Designing an antibody against a plant Copia-like N-terminal domain

A tryptophan on one of the target's helices, next to a loop crowded with glutamates and lysines, is the landmark of this site. The target is a retrotransposon Copia-like N-terminal domain-containing protein from rosids, possibly just one domain of it, and the binder is an antibody Fv. All structures and outcomes here come from modelling and have not been checked by experiment.

Target: MGRIISLDGSNYHIWKGKMQDLLYVKELHVPVFEEKKPEDKTEDQWKLLHRQVCGLIRQWVDDNVRNHIENETDARSLWLKLEQM

Starting design: VH: QVHLVQSGAEVKEPGSSVTVSCKASGGGISIHTISWVRQAPGQGLEWMGGILPALGKVTSAQRFQGRVTFTADESTTTVYMDLSSLRSDDTAVYYCARRQVTYDFTDDGTTSKIETSWGQGTLVTVSS VL: EIVMTQSPATLSLSSGERATLSCRASRSIKSDLAWYQQKPGQAPRLLIYDASNLATGFSARFAGSGSGTEFTLTISSLQSEDSAIYYCQQDYYRRRWTFGQGTKVEIK

Predicted complex (target, then binder):
Amino acid sequence: MGRIISLDGSNYHIWKGKMQDLLYVKELHVPVFEEKKPEDKTEDQWKLLHRQVCGLIRQWVDDNVRNHIENETDARSLWLKLEQM
Amino acid sequence: QVHLVQSGAEVKEPGSSVTVSCKASGGGISIHTISWVRQAPGQGLEWMGGILPALGKVTSAQRFQGRVTFTADESTTTVYMDLSSLRSDDTAVYYCARRQVTYDFTDDGTTSKIETSWGQGTLVTVSS
Amino acid sequence: EIVMTQSPATLSLSSGERATLSCRASRSIKSDLAWYQQKPGQAPRLLIYDASNLATGFSARFAGSGSGTEFTLTISSLQSEDSAIYYCQQDYYRRRWTFGQGTKVEIK
């Protein structure tokens, strides 16, 4: 089963693996796994990618979790916040 | 604020292998490239390579290919550097480092901030 | 294959003087240049990133400049605590790091 479950604070290990796979399949992994903007992207393209990734991740977290990351626009910062919860 | 704590000093015989561990606390390692840098006595900094734990992606400097292996255990937030076929010129302090890049996306533009954390260093002495 | 060359090897100055350190890349790294400070027995500390941005915890006496292949670190009024070895480092090429050989800054 390749379904993504919502992060609820007790299932992070399973959620993380499935979310990483989803990001990779959708080709939205770069803002999470790359430290710096790729040279072939403009600043506006990079900003958009980060927002797209953040929006996708927020779809798969429970409301309690979402409140802590609602305003994050940096995908790496959002990911790290979830990891620390 | 992440803190990187490395394993203790080692004294090794030529031809043997060493494993240096680097444990992160106060932050994760999964999506960070953890880099390894060594410094021989009285010498400069020499990059050895690194690992991105989430993808198992390893990069190593050419002079160490075939002798160095990087691994990670995300459950303990620990990375490992294994160096084999040791010789006396491998005597050095070995450092791990974690870099974090954070972007601030505003209507006026995008800025970035970089923070780098270093372990305390691990002295590996290869007897001559 | 990028070579980072620093000059001078050693810079001996009096307290309060202006120190100027140079770093040259063998090919363009745009602005992907960092400077590190390392004191004896300590790990390096990130001082400057992206050529000109001062890292947290350092005085504005430190300033970085340059782009492409030529980079400069300036210490506007040298203090005793600035005695250290300074390394430039590129991270432009395929997420591989290359350090310069270092410039030792000493107080006379």

Heavy- and light-chain residues carry the prefixes H: and L:, target residues have none, and numbering runs sequentially along each chain.

At the start, CDR-H3 sets H:Y103 and H:F105 against that tryptophan, W46. In CDR-H1, H:I31 rests on a patch formed by V32, F33, R76, W79 and L80. On the charged loop, E34 pairs with L:R95, E35 with H:R99, and K36 with L:D32, L:D50 and L:D91.

1. H:R99M/L:D50M is predicted to be neutral and is not kept. In CDR-H3, H:R99 trades its salt bridge to E35 for methionine packing against E35 and K36, while in CDR-L2, L:D50 gives up its bridge to K36. The losses may be offset because the arginine also sat close to the like-charged K36, and because new contacts appear, including a hydrogen bond from H:T33 to E35 and a salt bridge from H:K57 to E34.

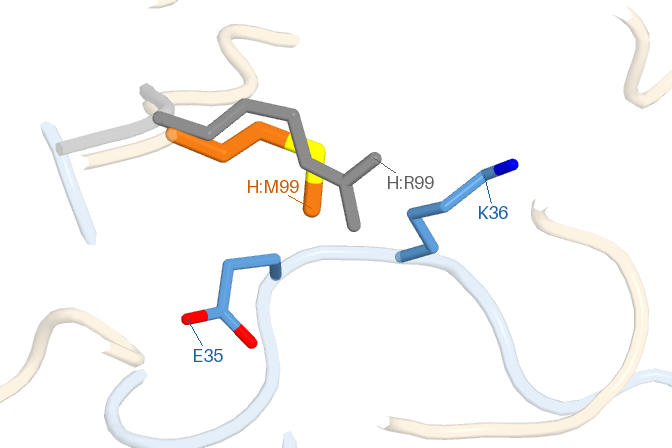
H:R99M beside E35 and K36, with the old side chain in gray, the new one in orange and target residues in blue. These views use one predicted model apiece and draw its polar contacts as dashes; the text follows the consensus of the predictions, so the two can differ.

2. With H:L55R/H:Y103D, computed binding goes down, and the pair is dropped. H:L55 in CDR-H2 lay against F33, while H:Y103 leaned on W46 and hydrogen-bonded to the K37 backbone. The candidate cannot be placed reliably, so its contacts are unknown. Both edits put a charge against an aromatic ring of the target, and either could be responsible.

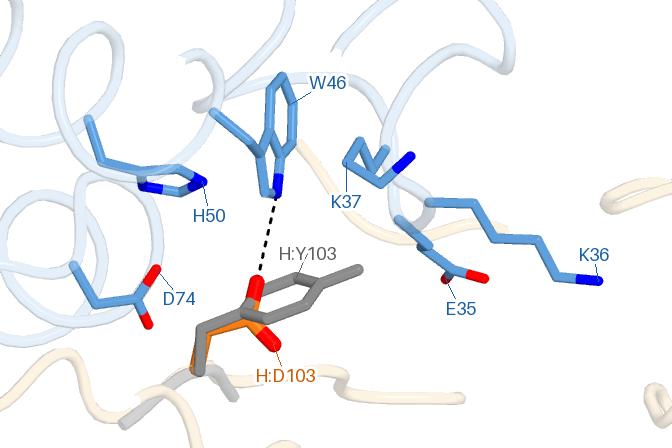
H:Y103D with K36, K37, W46, H50 and D74.

3. H:G27N is predicted to be harmless but brings no gain, so the glycine stays. This CDR-H1 position only grazes Q84 with either residue. The added amide apparently finds no useful partner at the rim of the site.

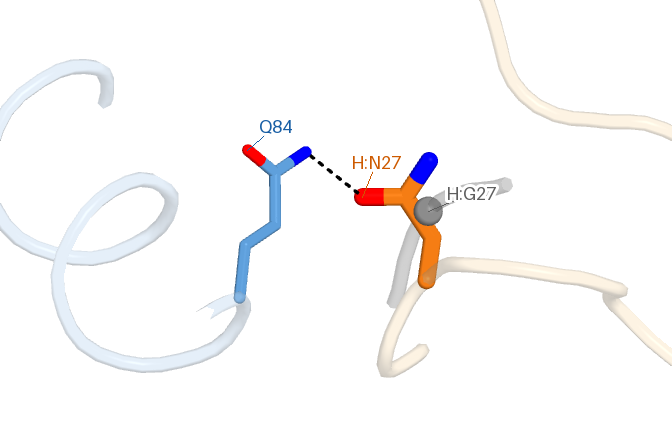
H:G27N near Q84.

4. H:F105W is predicted to impair binding and is set aside. The phenylalanine nestles among W46, K47, H50 and T73, whereas the tryptophan candidate has no dependable placement. The larger double ring may simply not fit that space.

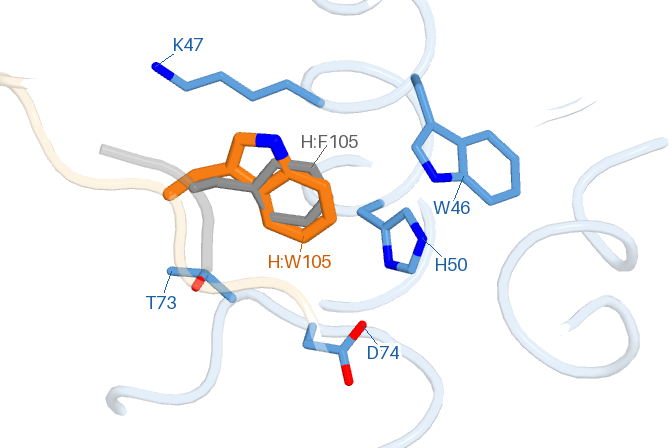
H:F105W among W46, K47, H50, T73 and D74.

5. H:Y103E is predicted to be deleterious, so the starting design remains the best design so far. Again the model cannot settle on a complex. Glutamate offers no ring to lay against W46 and brings a negative charge near D74, which suggests that the aspartate in candidate 2 was also a liability.

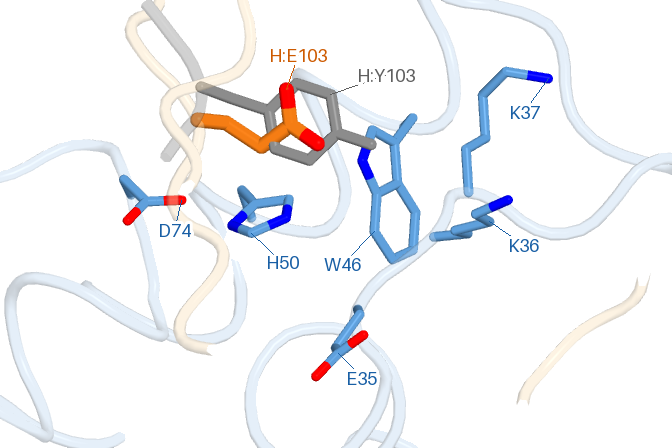
H:Y103E with E35, K36, K37, W46, H50 and D74.

6. For H:G27Y/H:F105R/L:K30H, computed binding falls and none of the edits is retained. H:G27 only skimmed Q84, as L:K30 in CDR-L1 did E39, and the new contacts are too uncertain to describe. The likeliest culprit is the arginine, which replaces a well-seated ring with a positive charge beside K47, though the combination cannot prove it.

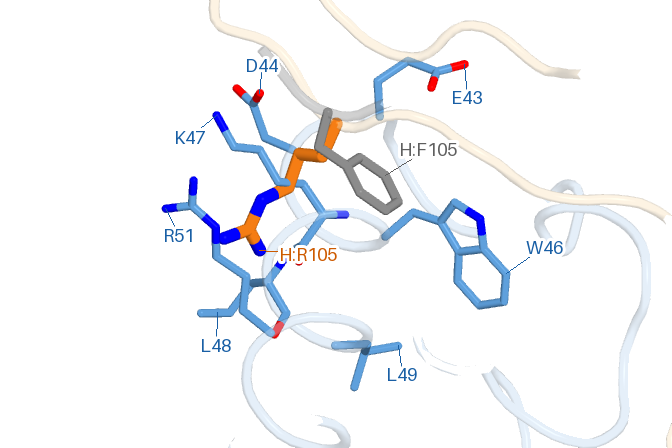
H:F105R, laid onto the earlier design's pose, with nearby residues including E43, W46, K47 and R51.

7. H:F105Y is predicted to be harmful and is discarded. It adds only a hydroxyl to the ring lying among W46, K47, H50 and T73, yet the binding mode becomes uncertain. Together with the tryptophan result, this suggests a snug recess with little room for extra bulk or polarity.

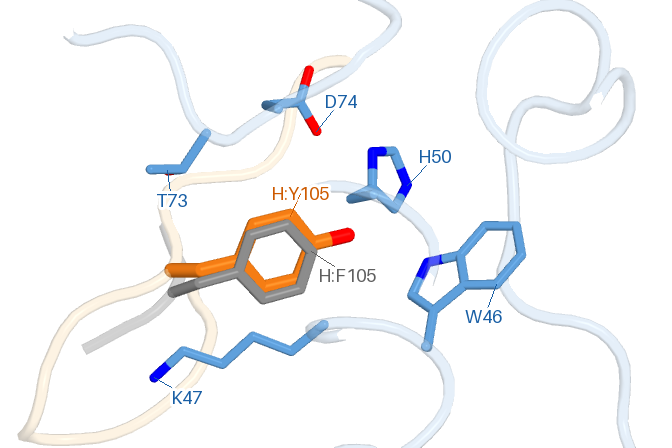
H:F105Y among W46, K47, H50, T73 and D74.

8. H:Y103W is predicted to improve binding and becomes the best design so far. The tyrosine's hydrogen bond to the K37 backbone goes, but the indole spreads across K36, W46, H50 and D74 and keeps the main-chain hydrogen bond to D74. Broader packing seems to be worth more here than the hydroxyl.

The surroundings shift too. H:T33 gains a hydrogen bond to E35, H:K57 pairs with E34, and H:Q100 meets L80. Meanwhile H:I31 leaves V32, H:T106 loses its backbone bond to K47, and L:D50 lets go of K36.

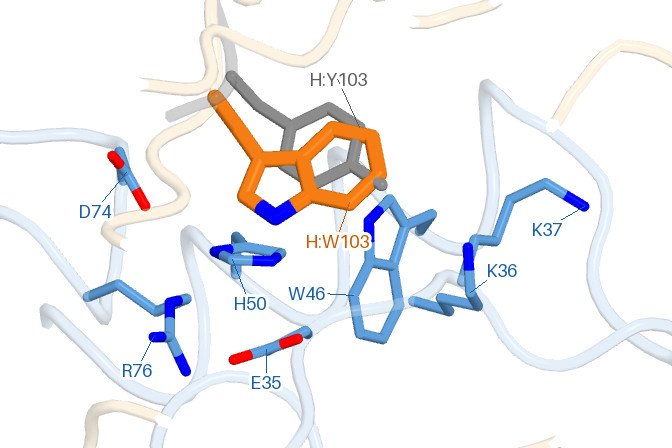
H:Y103W with K36, K37, W46, H50 and D74.

9. H:V58A/H:W103Y sends computed binding down, so the tryptophan stays. Position H:58 in CDR-H2 has no lasting contact with the target either way. The restored tyrosine regains the K37 backbone bond but loses H50 and D74, and the gains at H:T33, H:K57 and H:Q100 disappear. This largely reverses candidate 8, pointing to the smaller ring as the probable cause.

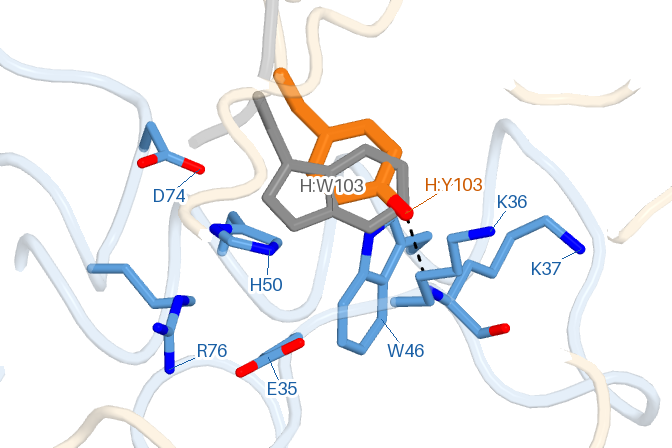
H:W103Y with K36, K37, W46, H50 and D74.

10. H:L52K is predicted to be beneficial and is carried forward. The leucine in CDR-H2 hardly reached F33, whereas the lysine forms a salt bridge with E34. A long, positive side chain suits this acidic stretch of the loop, and little packing is sacrificed to put it there.

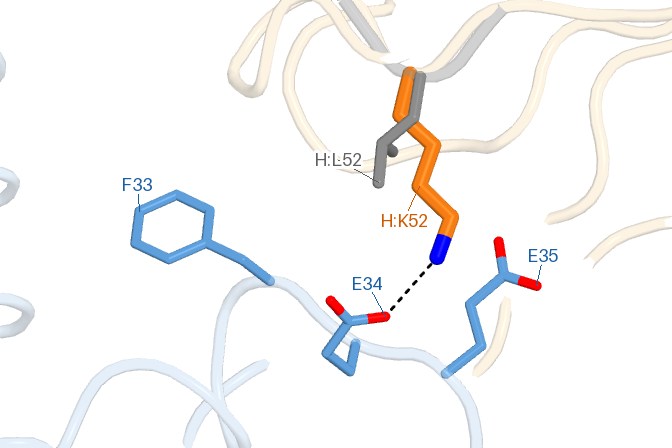
H:L52K beside F33, E34 and E35.

11. H:T110H/L:D91Q is predicted to impair binding and is not adopted. In CDR-H3, the threonine rested against E43, and the histidine hydrogen-bonds to it and touches K37. In CDR-L3, the glutamine keeps the backbone bond to K36 but cannot make the aspartate's salt bridge. Farther away, H:I31 loses its packing against R76 and L80, and H:H32 leaves L80. These losses plausibly outweigh the new contacts, which include a bond from H:H32 to E83, but neither edit can be blamed individually.

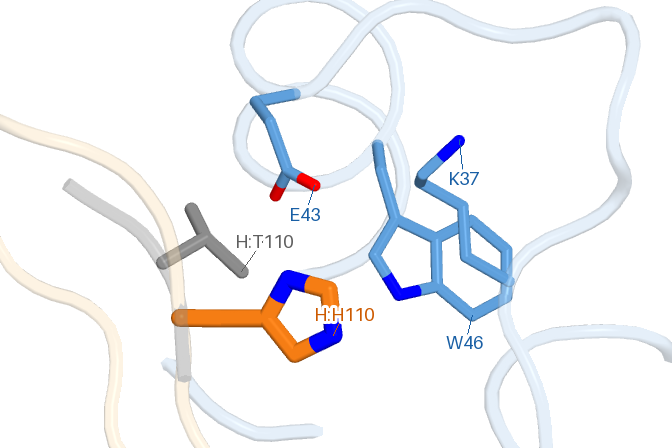
H:T110H with K37, E43 and W46.

12. Computed binding goes up with H:G28T/L:R95G, and both edits join the best design so far. The glycine in CDR-H1 scarcely met E83, while the threonine lies against it and donates a hydrogen bond. In CDR-L3, L:R95G removes a salt bridge to E34, perhaps affordable now that H:K52 serves that glutamate. The new hold on E83 is the more visible explanation, although the edits are not tested separately.

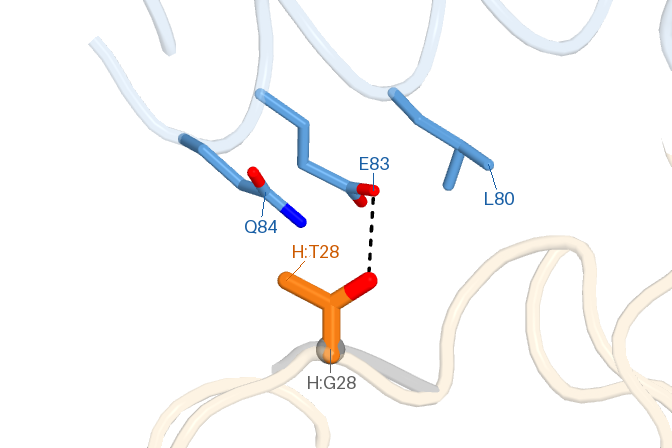
H:G28T near L80, E83 and Q84.

13. H:T28R/H:T33N/H:Q100V is predicted to be severely deleterious and is rejected. It alters the threonine bonded to E83, the threonine bonded to E35, and the glutamine resting on L80. Arginine could in principle pair with E83, but no trustworthy complex emerges to show whether it does. With several working contacts disturbed together, the damage cannot be assigned to one.

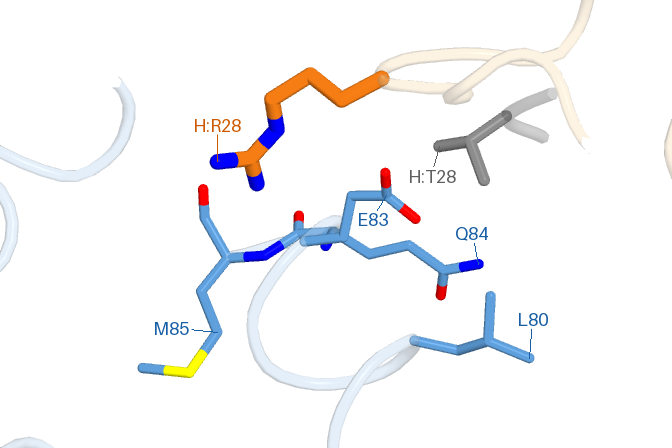
H:T28R, laid onto the earlier design's pose, near L80, E83, Q84 and M85.

14. H:Q100R/H:T110N/L:I29V is predicted to be helpful and becomes the best design so far. Where H:T110 only leaned on E43, the asparagine hydrogen-bonds to both its side chain and its backbone. H:R100 has less contact with L80 than the glutamine did, and position L:29 in CDR-L1 stays clear of the target. The asparagine is the most plausible source of the gain, but the credit belongs to the set, and the contacts show no benefit from the other two edits.

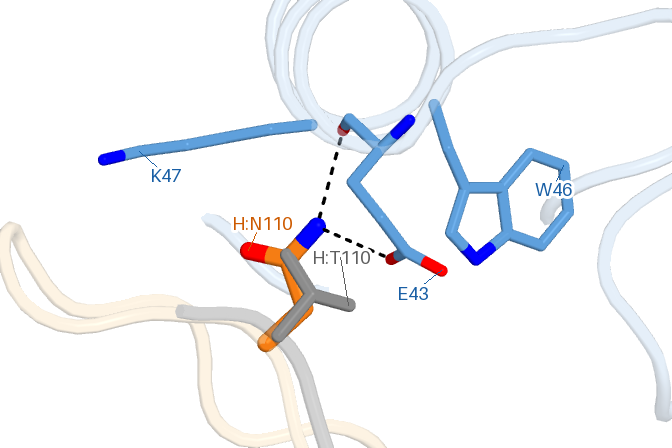
H:T110N with E43, W46 and K47.

15. With H:F105L, computed binding drops sharply, and the phenylalanine is retained. Leucine still reaches K47, H50 and D74 but loses W46 and T73. Being hydrophobic is evidently not enough: the flat phenyl ring seems to fill a space that leucine underfills and that tyrosine and tryptophan fit poorly.

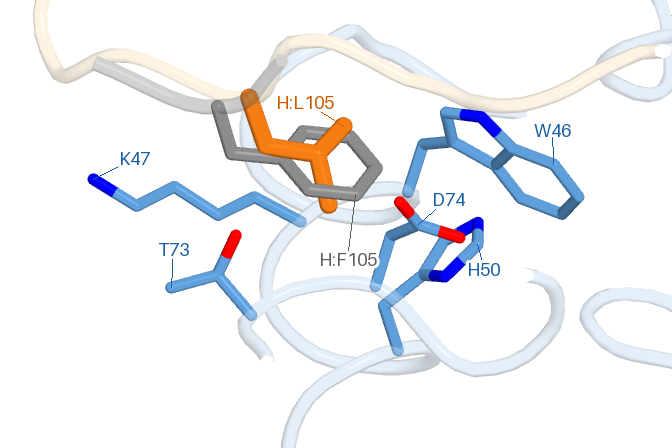
H:F105L among W46, K47, H50, T73 and D74.

The best design overall is candidate 14, which is predicted to bind far better than the start, with a confidently modelled interface. It carries H:G28T/H:L52K/H:Q100R/H:Y103W/H:T110N/L:I29V/L:R95G.

Final design: VH: QVHLVQSGAEVKEPGSSVTVSCKASGGTISIHTISWVRQAPGQGLEWMGGIKPALGKVTSAQRFQGRVTFTADESTTTVYMDLSSLRSDDTAVYYCARRRVTWDFTDDGNTSKIETSWGQGTLVTVSS VL: EIVMTQSPATLSLSSGERATLSCRASRSVKSDLAWYQQKPGQAPRLLIYDASNLATGFSARFAGSGSGTEFTLTISSLQSEDSAIYYCQQDYYRGRWTFGQGTKVEIK

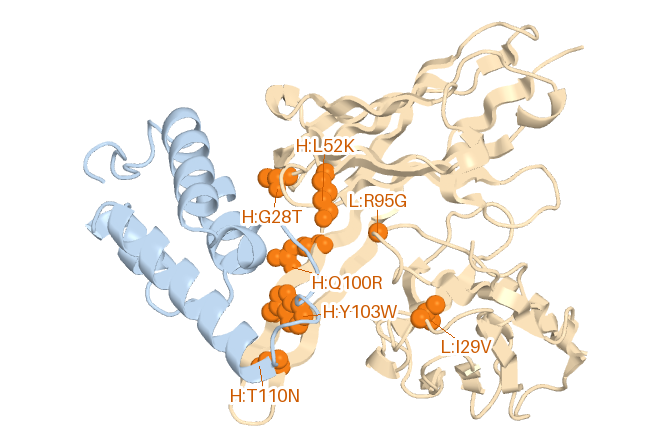
The whole final complex, with the target in pale blue, the binder in pale orange and side chains that differ from the start as orange spheres.

For this target, the predictions favor two aromatic anchors around W46 and H50: a broad tryptophan at H:103 and a phenylalanine at H:105. They disfavor acids at H:103 and every replacement tried at H:105, whether larger, smaller or charged. A second patch, around F33, W79 and L80, is covered by the nonpolar H:I31, H:A54 and H:L55, although their individual worth is untested.

Around these patches, the predictions favor matched polar partners. E34 takes a lysine at H:52, E35 is held by H:T33 and H:R99, and K36 by the aspartates L:D32 and L:D91. Short hydrogen-bonding side chains, threonine at H:28 for E83 and asparagine at H:110 for E43, appear in favored combinations. Some salt bridges can be traded away without a predicted penalty, but the packing against W46 is the feature to preserve.